# Refining a minibinder against aminopyrimidine aminohydrolase

The target is aminopyrimidine aminohydrolase from Pseudomonadota.

Target sequence: MPSPFIDIIPENSLFGRLRANAPDVWQSYVDHEFVRKLGNGTLPQECFRHYLIQDYLFLIQFARAYALAVYKADDLAAMRQFSQTVSAILDMEMSLHLDFCKGWGLAESDIVSQPESRATVGYTRYVLEKGHQGDIIDLHVALMPCMVGYAEIANRLMAASDTKLEGNPYRAWIEMYASEDFQNVARAEITLLDALAEKRGGEARIADLTQTFAMASRLEADFWQMGIDLAK

Starting binder sequence: SDLALLIAIAFFKALIFFFIALSFSSSFDDDDDDAGKDRKKILRRMMKDLRRAARDGDPESAARDLRKVMRFVRRRQ

Co-folded model of the target and the binder:
């Protein structure tokens, strides 16, 4: 029997309100063809490989976003915390490059040398522009669909009757993001956003932050579609 | 297989999301005391195990090792 759907996003949280204000674009992200094919095991390997290469290039730009978070942070404690995040991402990037060199040989090319797709450029540069133009909450609202969406995607797949875990090569991906350990990661990010909203949010900001959330969610759906289409 | 390797590599994104979330818990600090150095040593070994599982193309072991890292860092002594 399929698992019941678990929705970890509280309706009265800032994230919950933003999601409720942009339901169609959010749905296009978390229920995209790419993730449905992960769930039923039919996603072609080449589509997953293309997605993964672009996702690695996206994560390099995540380090820049968190450097911007250091600059925009409200106090020294937050500056220190975001600085540690930058260091963790950069150390992990170096480790991933060494691991690729040592044995996995993704096709015929070094991942770092691959060009960013238009979807990768669009999403990463939108996030950075929101952080440059706005304050810390604008940056974080642009970032949050990525992590929290993966947790919701995995919960949706675990509850979907057409998900086929047995014999599915993507089973480990689904179960990792559905694990309580990762679900708690997403819960922590939702709580973080509420804490930022106490300083930088308020009812006057909801309409503007909804626009940012909706565009970021659309760019996430476009990122999935880039994987489906093998788009450059 | 090649796909198993790709899936195992994909778990490094989950690890990055974890470190982002951790930055607001403040429990993963850079203490110079012996307890802090012991925690870093244990974490480095766990990260080595995770990388080995990913390199070997064993996504179930990589997911298990990643979850061990997440649980270890969340717990405070």
């Amino acid at each position: 029997m399929p698992s019941p759907f678990i929705d970890i996003i509280p309706e009265n949280s800032l994230f919950g309100r933003l999601r409720a204000n942009a339901p169609d674009v959010w749905q296009s992200y978390v229920d995209h063809e790419f993730v449905r094919k992960l769930g039923n095991g039919t996603l072609p390997q080449e589509c997953f490989r293309h997605y993964l290469i672009q996702d690695y290039l996206f994560l390099i730009q995540f380090a820049r976003a968190y450097a911007l978070a250091v600059y925009k942070a409200d106090d020294l404690a937050a500056m220190r915390q975001f600085s540690q995040t930058v260091s963790a991402i950069l150390d992990m990037e170096m480790s991933l490059h060494l691991d690729f060199c040592k044995g996995w040989g993704l096709a015929e090319s070094d991942i770092v040398s691959q060009p960013e797709s238009r979807a990768t450029v669009g999403y990463t540069r939108y996030v950075l522009e929101k952080g440059h133009q706005g304050d810390i909450i604008d940056l974080h609202v642009a970032l949050m669909p990525c992590m929290v969406g993966y947790a919701e995607i995995a919960n949706r797949l675990m509850a979907a009757s057409d998900t086929k875990l047995e014999g599915n090569p993507y089973r480990a991906w689904i179960e990792m993001y559905a694990s309580e350990d990762f679900q708690n990661v997403a819960r922590a990010e939702i709580t973080l956003l509420d804490a930022l909203a106490e300083k930088r949010g308020g009812e006057a900001r909801i309409a503007d932050l909804t626009q940012t959330f909706a565009m970021a969610s659309r760019l996430e759906a476009d990122f999935w579609q880039m994987g489906i289409d093998l788009a450059k | 297989s090649d796909l198993a390797l790709l899936i195992a590599i994909a778990f490094f994104k989950a690890l990055i999301f974890f470190f982002i979330a951790l930055s607001f818990s403040s429990s993963f600090d850079d203490d110079d005391d012996d307890a802090g150095k012991d925690r870093k040593k244990i974490l480095r070994r766990m990260m080595k195990d995770l990388r080995r599982a990913a390199r070997d193309g064993d996504p179930e072991s990589a997911a298990r090792d990643l979850r061990k890292v997440m649980r270890f860092v969340r717990r405070r002594q």

All structures and binding changes here come from computational prediction, not from measurement.

## Binder helices 1 and 3 around target M176

Binder L3 touches target Q45, P169 and Y170, and binder F11 touches target A172, W173 and M176. Binder A14 sits against target Y177 and F182, while binder R67 forms a salt bridge with target D181. What does L3→E/F11→A/A14→V/R67→W do?

The mutant is predicted to be strongly deleterious and yields no reliable complex, so the starting design remains the parent sequence. Lost hydrophobic surface, crowding and a missing charge pair could all contribute.

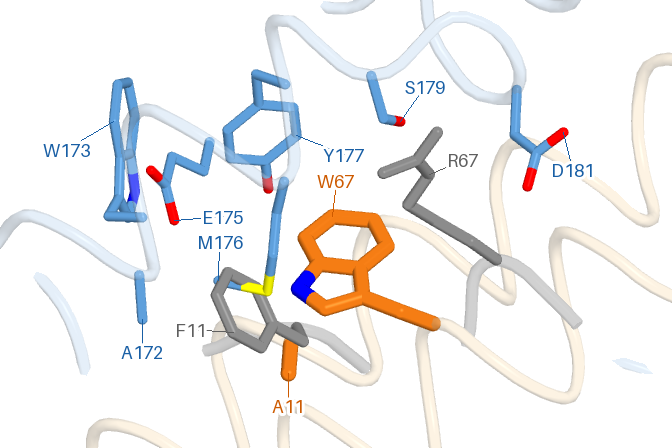
R67→W and F11→A near target W173, M176 and D181, with old side chains gray, new ones orange and target residues blue. Here and below, any dashes link polar atoms that lie close in one sampled model; the text goes by what most predictions agree on, which may be fewer bonds.

Binder A10 rests on target F48. What happens when it changes along with its aromatic neighbor, in A10→G/F11→M?

The pair is predicted to be neutral, and the parent sequence stays. Binder G10 makes a backbone hydrogen bond to target Y177, and binder M11 keeps the phenylalanine's partners, suggesting that a flexible hydrophobic chain can replace that ring.

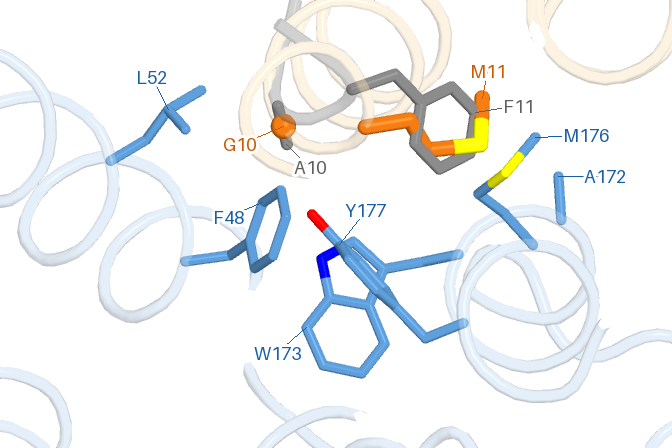
F11→M and A10→G beside target F48, W173, M176 and Y177.

## The polar rim and the helix 1 face

Binder D2 only grazes target Q45, whereas binder R55 forms a salt bridge with target D99. How does D2→L/R55→M fare?

It is predicted to be strongly deleterious and is dropped. The binder has no dependable placement. Losing the salt bridge is a plausible cause, although neither mutation is tested alone.

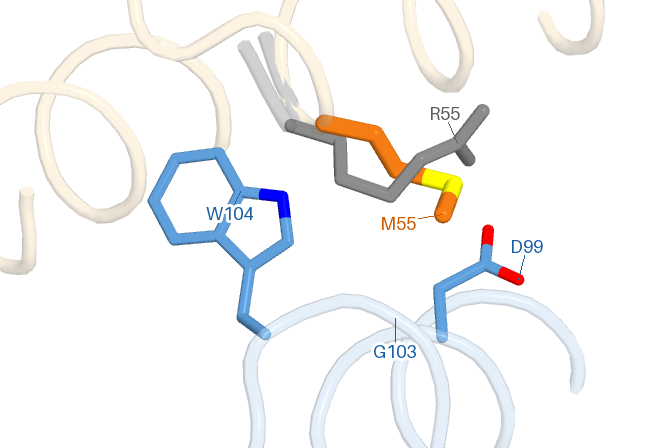
R55→M near target D99, G103 and W104.

Binder F11 lies on target A172, W173 and M176. Binder F18 and A21 touch target V185, the latter also hydrogen bonding through its backbone to target E189, and binder M70 touches target M176 and D181. What follows from F11→M/F18→A/A21→T/M70→L?

This mutant is predicted to be beneficial and becomes the parent sequence. Binder M11 and A18 keep their predecessors' partners, binder T21 meets target A188 and E189, and binder L70 meets target D181 and F182. The fit along this target helix may improve, but no single mutation can take the credit.

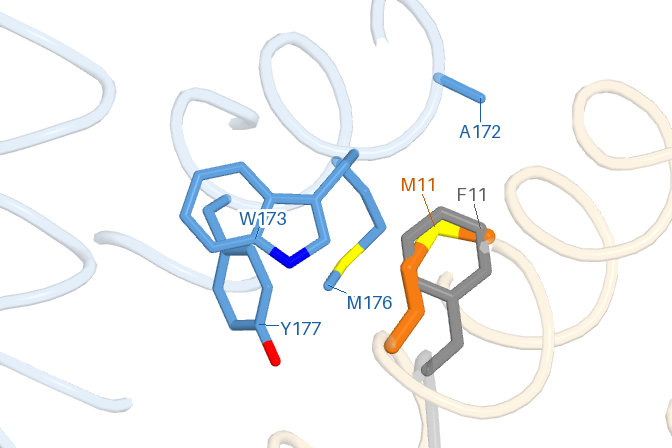
F11→M among target A172, W173, M176 and Y177.

Binder D2 now brushes target G103, and binder R74 leans on target N184. What is the effect of D2→E/R74→S?

The prediction is beneficial, and both mutations are carried forward. Binder E2 forms a salt bridge with target R49 and hydrogen bonds to target Q45 and W104, while binder S74 hydrogen bonds to target D181. Glutamate's extra methylene probably lets the same charge reach partners that aspartate misses.

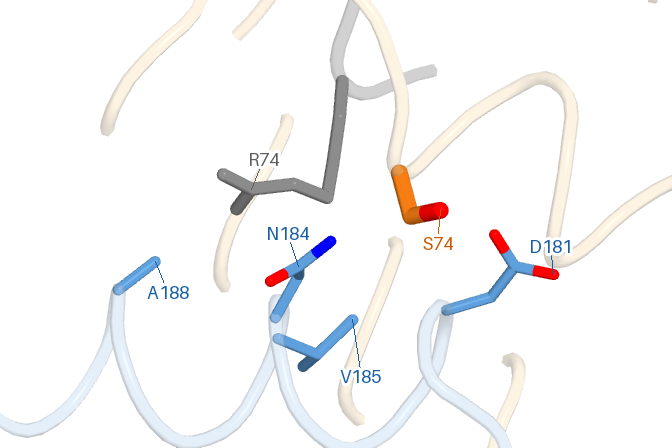
R74→S beside target D181, N184, V185 and A188.

## The patch around target M92 and L96

Binder L15 contacts target M92, and binder L50 contacts target L96. How does the interface respond to L15→Q/L50→I?

The mutant is predicted to be strongly deleterious and is set aside, with no convincing bound arrangement. Glutamine's polar amide probably suits this greasy patch poorly, and isoleucine's different branching may add strain.

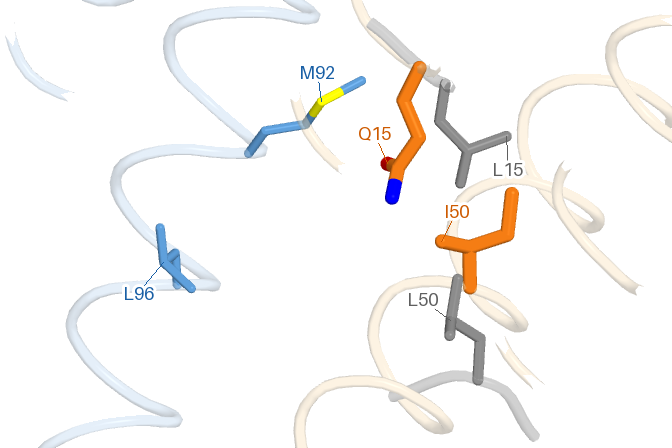
L15→Q and L50→I with target M92 and L96.

Binder I16 touches target L59, and binder R67 now lies against target M176. What comes of I16→L/R67→F?

These mutations are predicted to be beneficial and join the parent sequence. Binder L16 reaches target I89 and M92 as well as L59, and binder F67 covers target E175 and M176. Leucine's shape may fill the hydrophobic patch better, and aromatic rings generally pair well with methionine, so either could be responsible.

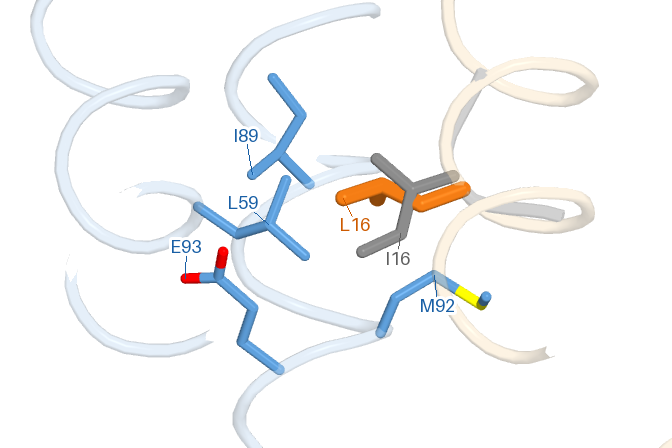
I16→L among target L59, I89, M92 and E93.

## The aromatic cluster at target F48, Y170 and W173

Binder I7 nestles among target F48, Y170 and W173, while binder F19 touches target M92. What does I7→L/F19→L bring?

It is predicted to be strongly deleterious, so the parent sequence is unchanged. Binder L19 still touches target M92, but binder L7 loses target W173, and binder E2 loses its hydrogen bond to target W104. Side-chain shape may matter here as much as hydrophobicity, though these modest shifts do not fully explain so large an effect.

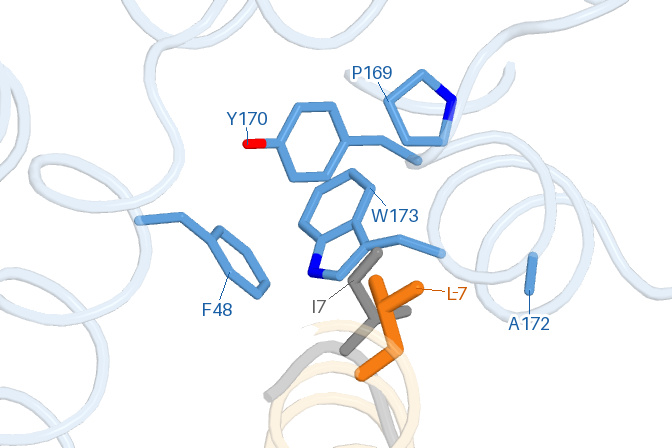
I7→L beside target F48, Y170 and W173.

Binder R51 lies along target S95 and L96 and forms a salt bridge with target D99. With binder I7 still in its aromatic cluster, how does I7→L/R51→G compare?

This mutant is also predicted to be strongly deleterious and is discarded. Binder L7 only skims target W173, and binder G51 hardly reaches target L96 or D99. The shared leucine is suspect, but glycine also removes a salt bridge and may loosen helix 2.

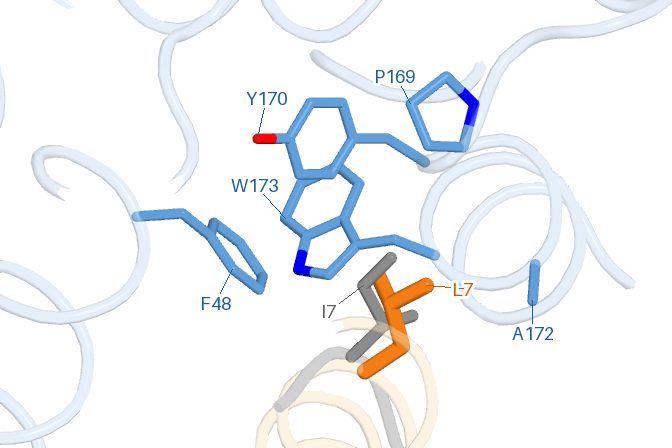
I7→L with target F48, P169, Y170, A172 and W173.

## The middle of binder helix 1

Binder A14 sits against target M176, Y177 and F182, and binder F17 against target F62, C146, M147 and F182. Binder L3 touches target Q45, P169 and Y170, and binder L50 touches target L96. What results from L3→N/A14→W/F17→M/L50→F?

The combination is predicted to be strongly deleterious and is not kept. No trustworthy complex emerges. Tryptophan may be too large for the alanine's space, though the other mutations also disturb hydrophobic contacts.

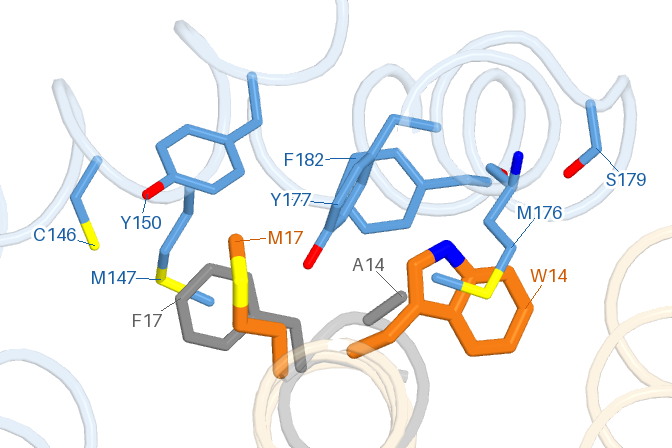
F17→M and A14→W near target C146, M147, Y177 and F182.

Binder I7 and F17 both meet target aromatic rings, while binder L50 and R51 share target L96. What about I7→N/F17→A/L50→Q/R51→K?

A strongly deleterious effect is predicted, with no settled binding position, and the parent sequence stands. Lysine preserves the charge, so the likelier cause is replacing large hydrophobic side chains with small or polar ones.

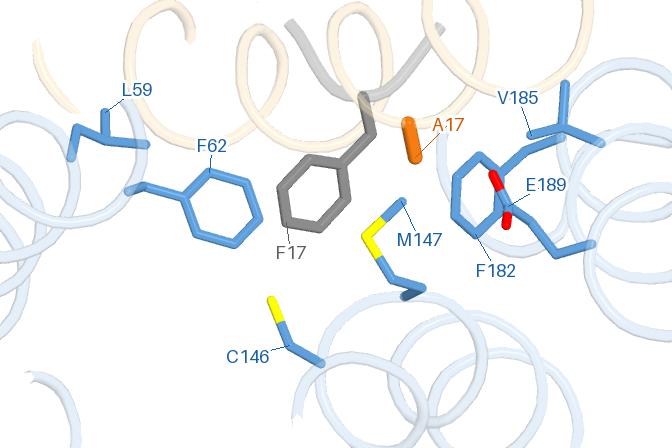
F17→A among target F62, C146, M147 and F182.

Binder A14 also makes a backbone hydrogen bond to target Y177, while binder G57, in a loop, grazes target G103. How does A14→D/G57→S turn out?

It is predicted to be strongly deleterious and is rejected. The binder cannot be placed with confidence. Burying a carboxylate among methionine and aromatic rings is probably costly, although the loop may also need glycine's flexibility.

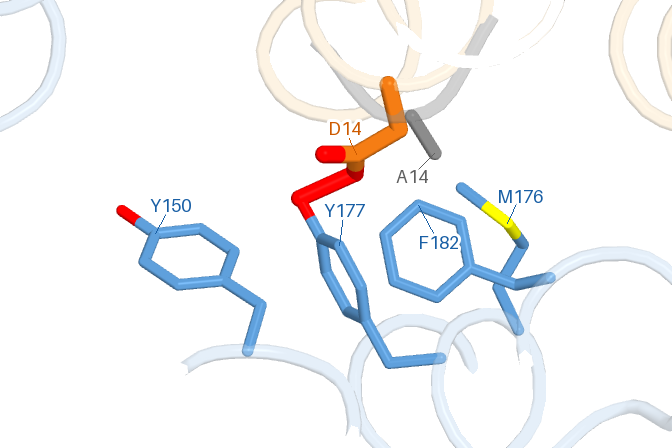
A14→D beside target Y150, M176, Y177 and F182.

## The C-terminal part of binder helix 1 and its neighbors

Binder I20 contacts target F62, Y66, T85, I89 and M147, and binder F12 contacts target L59, M92, E93, L96 and H97. Binder L3 rests by target Y170, and binder R75 brushes target D181. What does L3→K/F12→I/I20→P/R75→N do?

The mutant is predicted to be strongly deleterious and goes no further, giving no credible complex. Proline lacks the backbone amide hydrogen that a helix uses, so it may distort helix 1. Losing the ring of binder F12 could compound the damage.

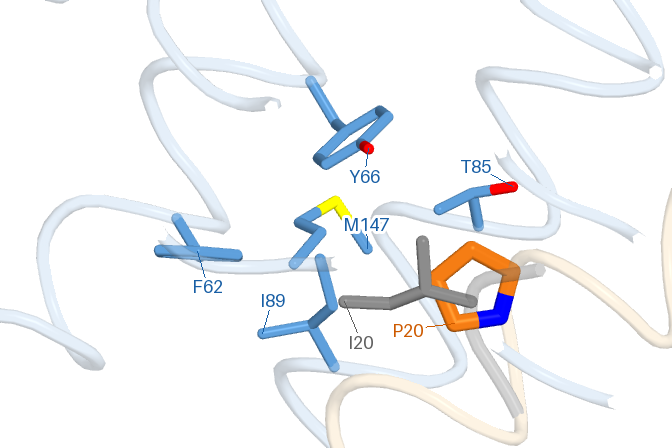
I20→P, with the mutant laid onto the earlier design's pose, near target F62, Y66, T85, I89 and M147.

Binder A14 abuts target M176, Y177 and F182, and binder F24 touches target Q81, F82 and L192. Binder F28 has no lasting partner, and binder M47 skims target M92 and L96. What is expected of A14→G/F24→A/F28→A/M47→F?

The prediction is strongly deleterious, leaving the parent sequence in place. Binder F47 settles on target M92 and L96, but binder G14 keeps only its backbone hydrogen bond, and binder A24 touches only target Q81. Lost packing and glycine's weak helix preference are possible causes.

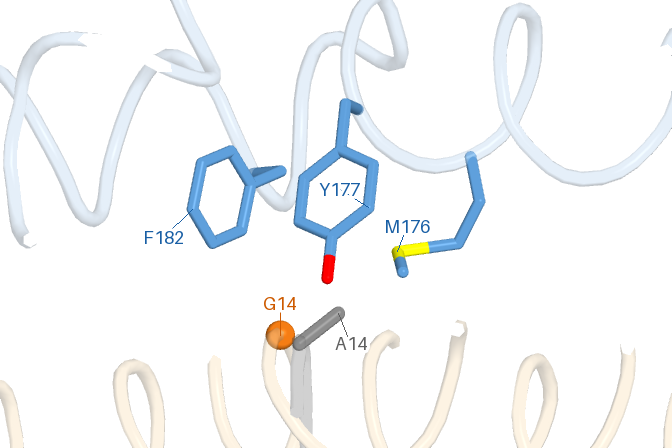
A14→G with target M176, Y177 and F182.

Binder F24 still lies on target Q81, F82 and L192, and binder Q77 makes no consistent contact. What happens with F24→A/Q77→L?

This mutant is predicted to be beneficial and is adopted. Binder A24 makes only glancing contacts, while binder L77 lies on target V185 and A188. The new hydrophobic contact may outweigh the lost ring, or the ring may contribute little. F24→A alone is therefore unlikely to explain the previous mutant's result.

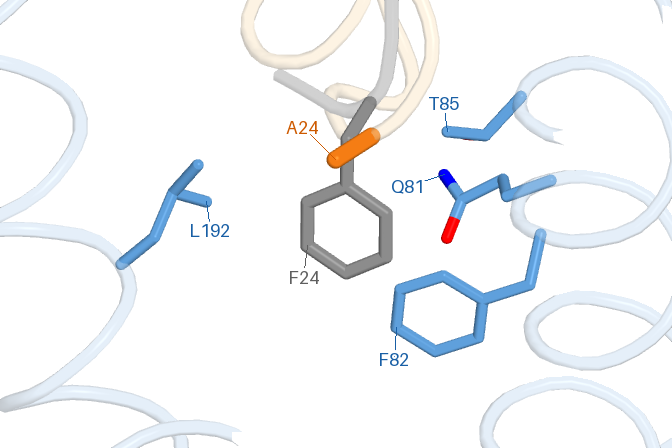
F24→A near target Q81, F82, T85 and L192.

## The whole interface

That mutant is the best design overall, with a confidently modelled interface and predicted binding far better than that of the starting design.

Final binder sequence: SELALLIAIAMFKALLFAFITLSASSSFDDDDDDAGKDRKKILRRMMKDLRRAARDGDPESAARDLFKVLRFVSRRL

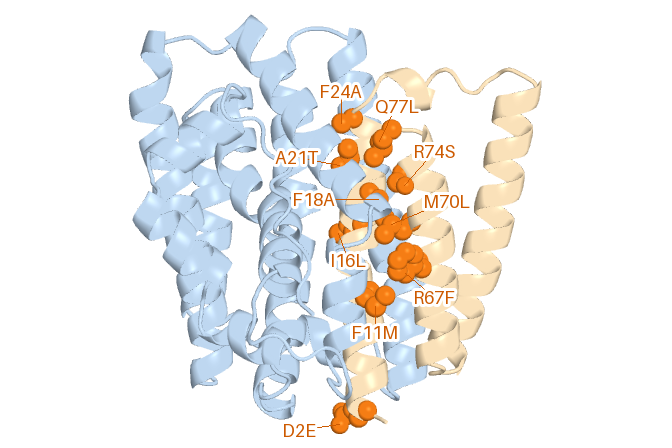
The final complex, with the target pale blue, the binder pale orange and side chains that differ from the start as orange spheres.

The predictions favor a binder whose first helix presents a long hydrophobic face, carried by L3, L6, I7, I9, F12, L15, L16, F17 and I20. Shape appears to matter, with isoleucine favored at binder position 7, leucine at 16 and a small alanine at 14, while 11 accepts phenylalanine or methionine. Within this face, binder K13 pairs with target D55 and Y150, although no mutant tests it.

Around that core, the favored design has hydrophobic side chains at binder positions 50, 67, 70 and 77. It also matches the target's charges: binder E2 meets target R49, binder R51 and R55 meet target D99, and binder R71 and S74 meet target D181.

The predictions disfavor polar residues on the hydrophobic contacts, proline within helix 1, bulk, charge or glycine at binder position 14, and removal of the arginines facing target D99. Because every mutant combines mutations, each of these preferences remains an inference.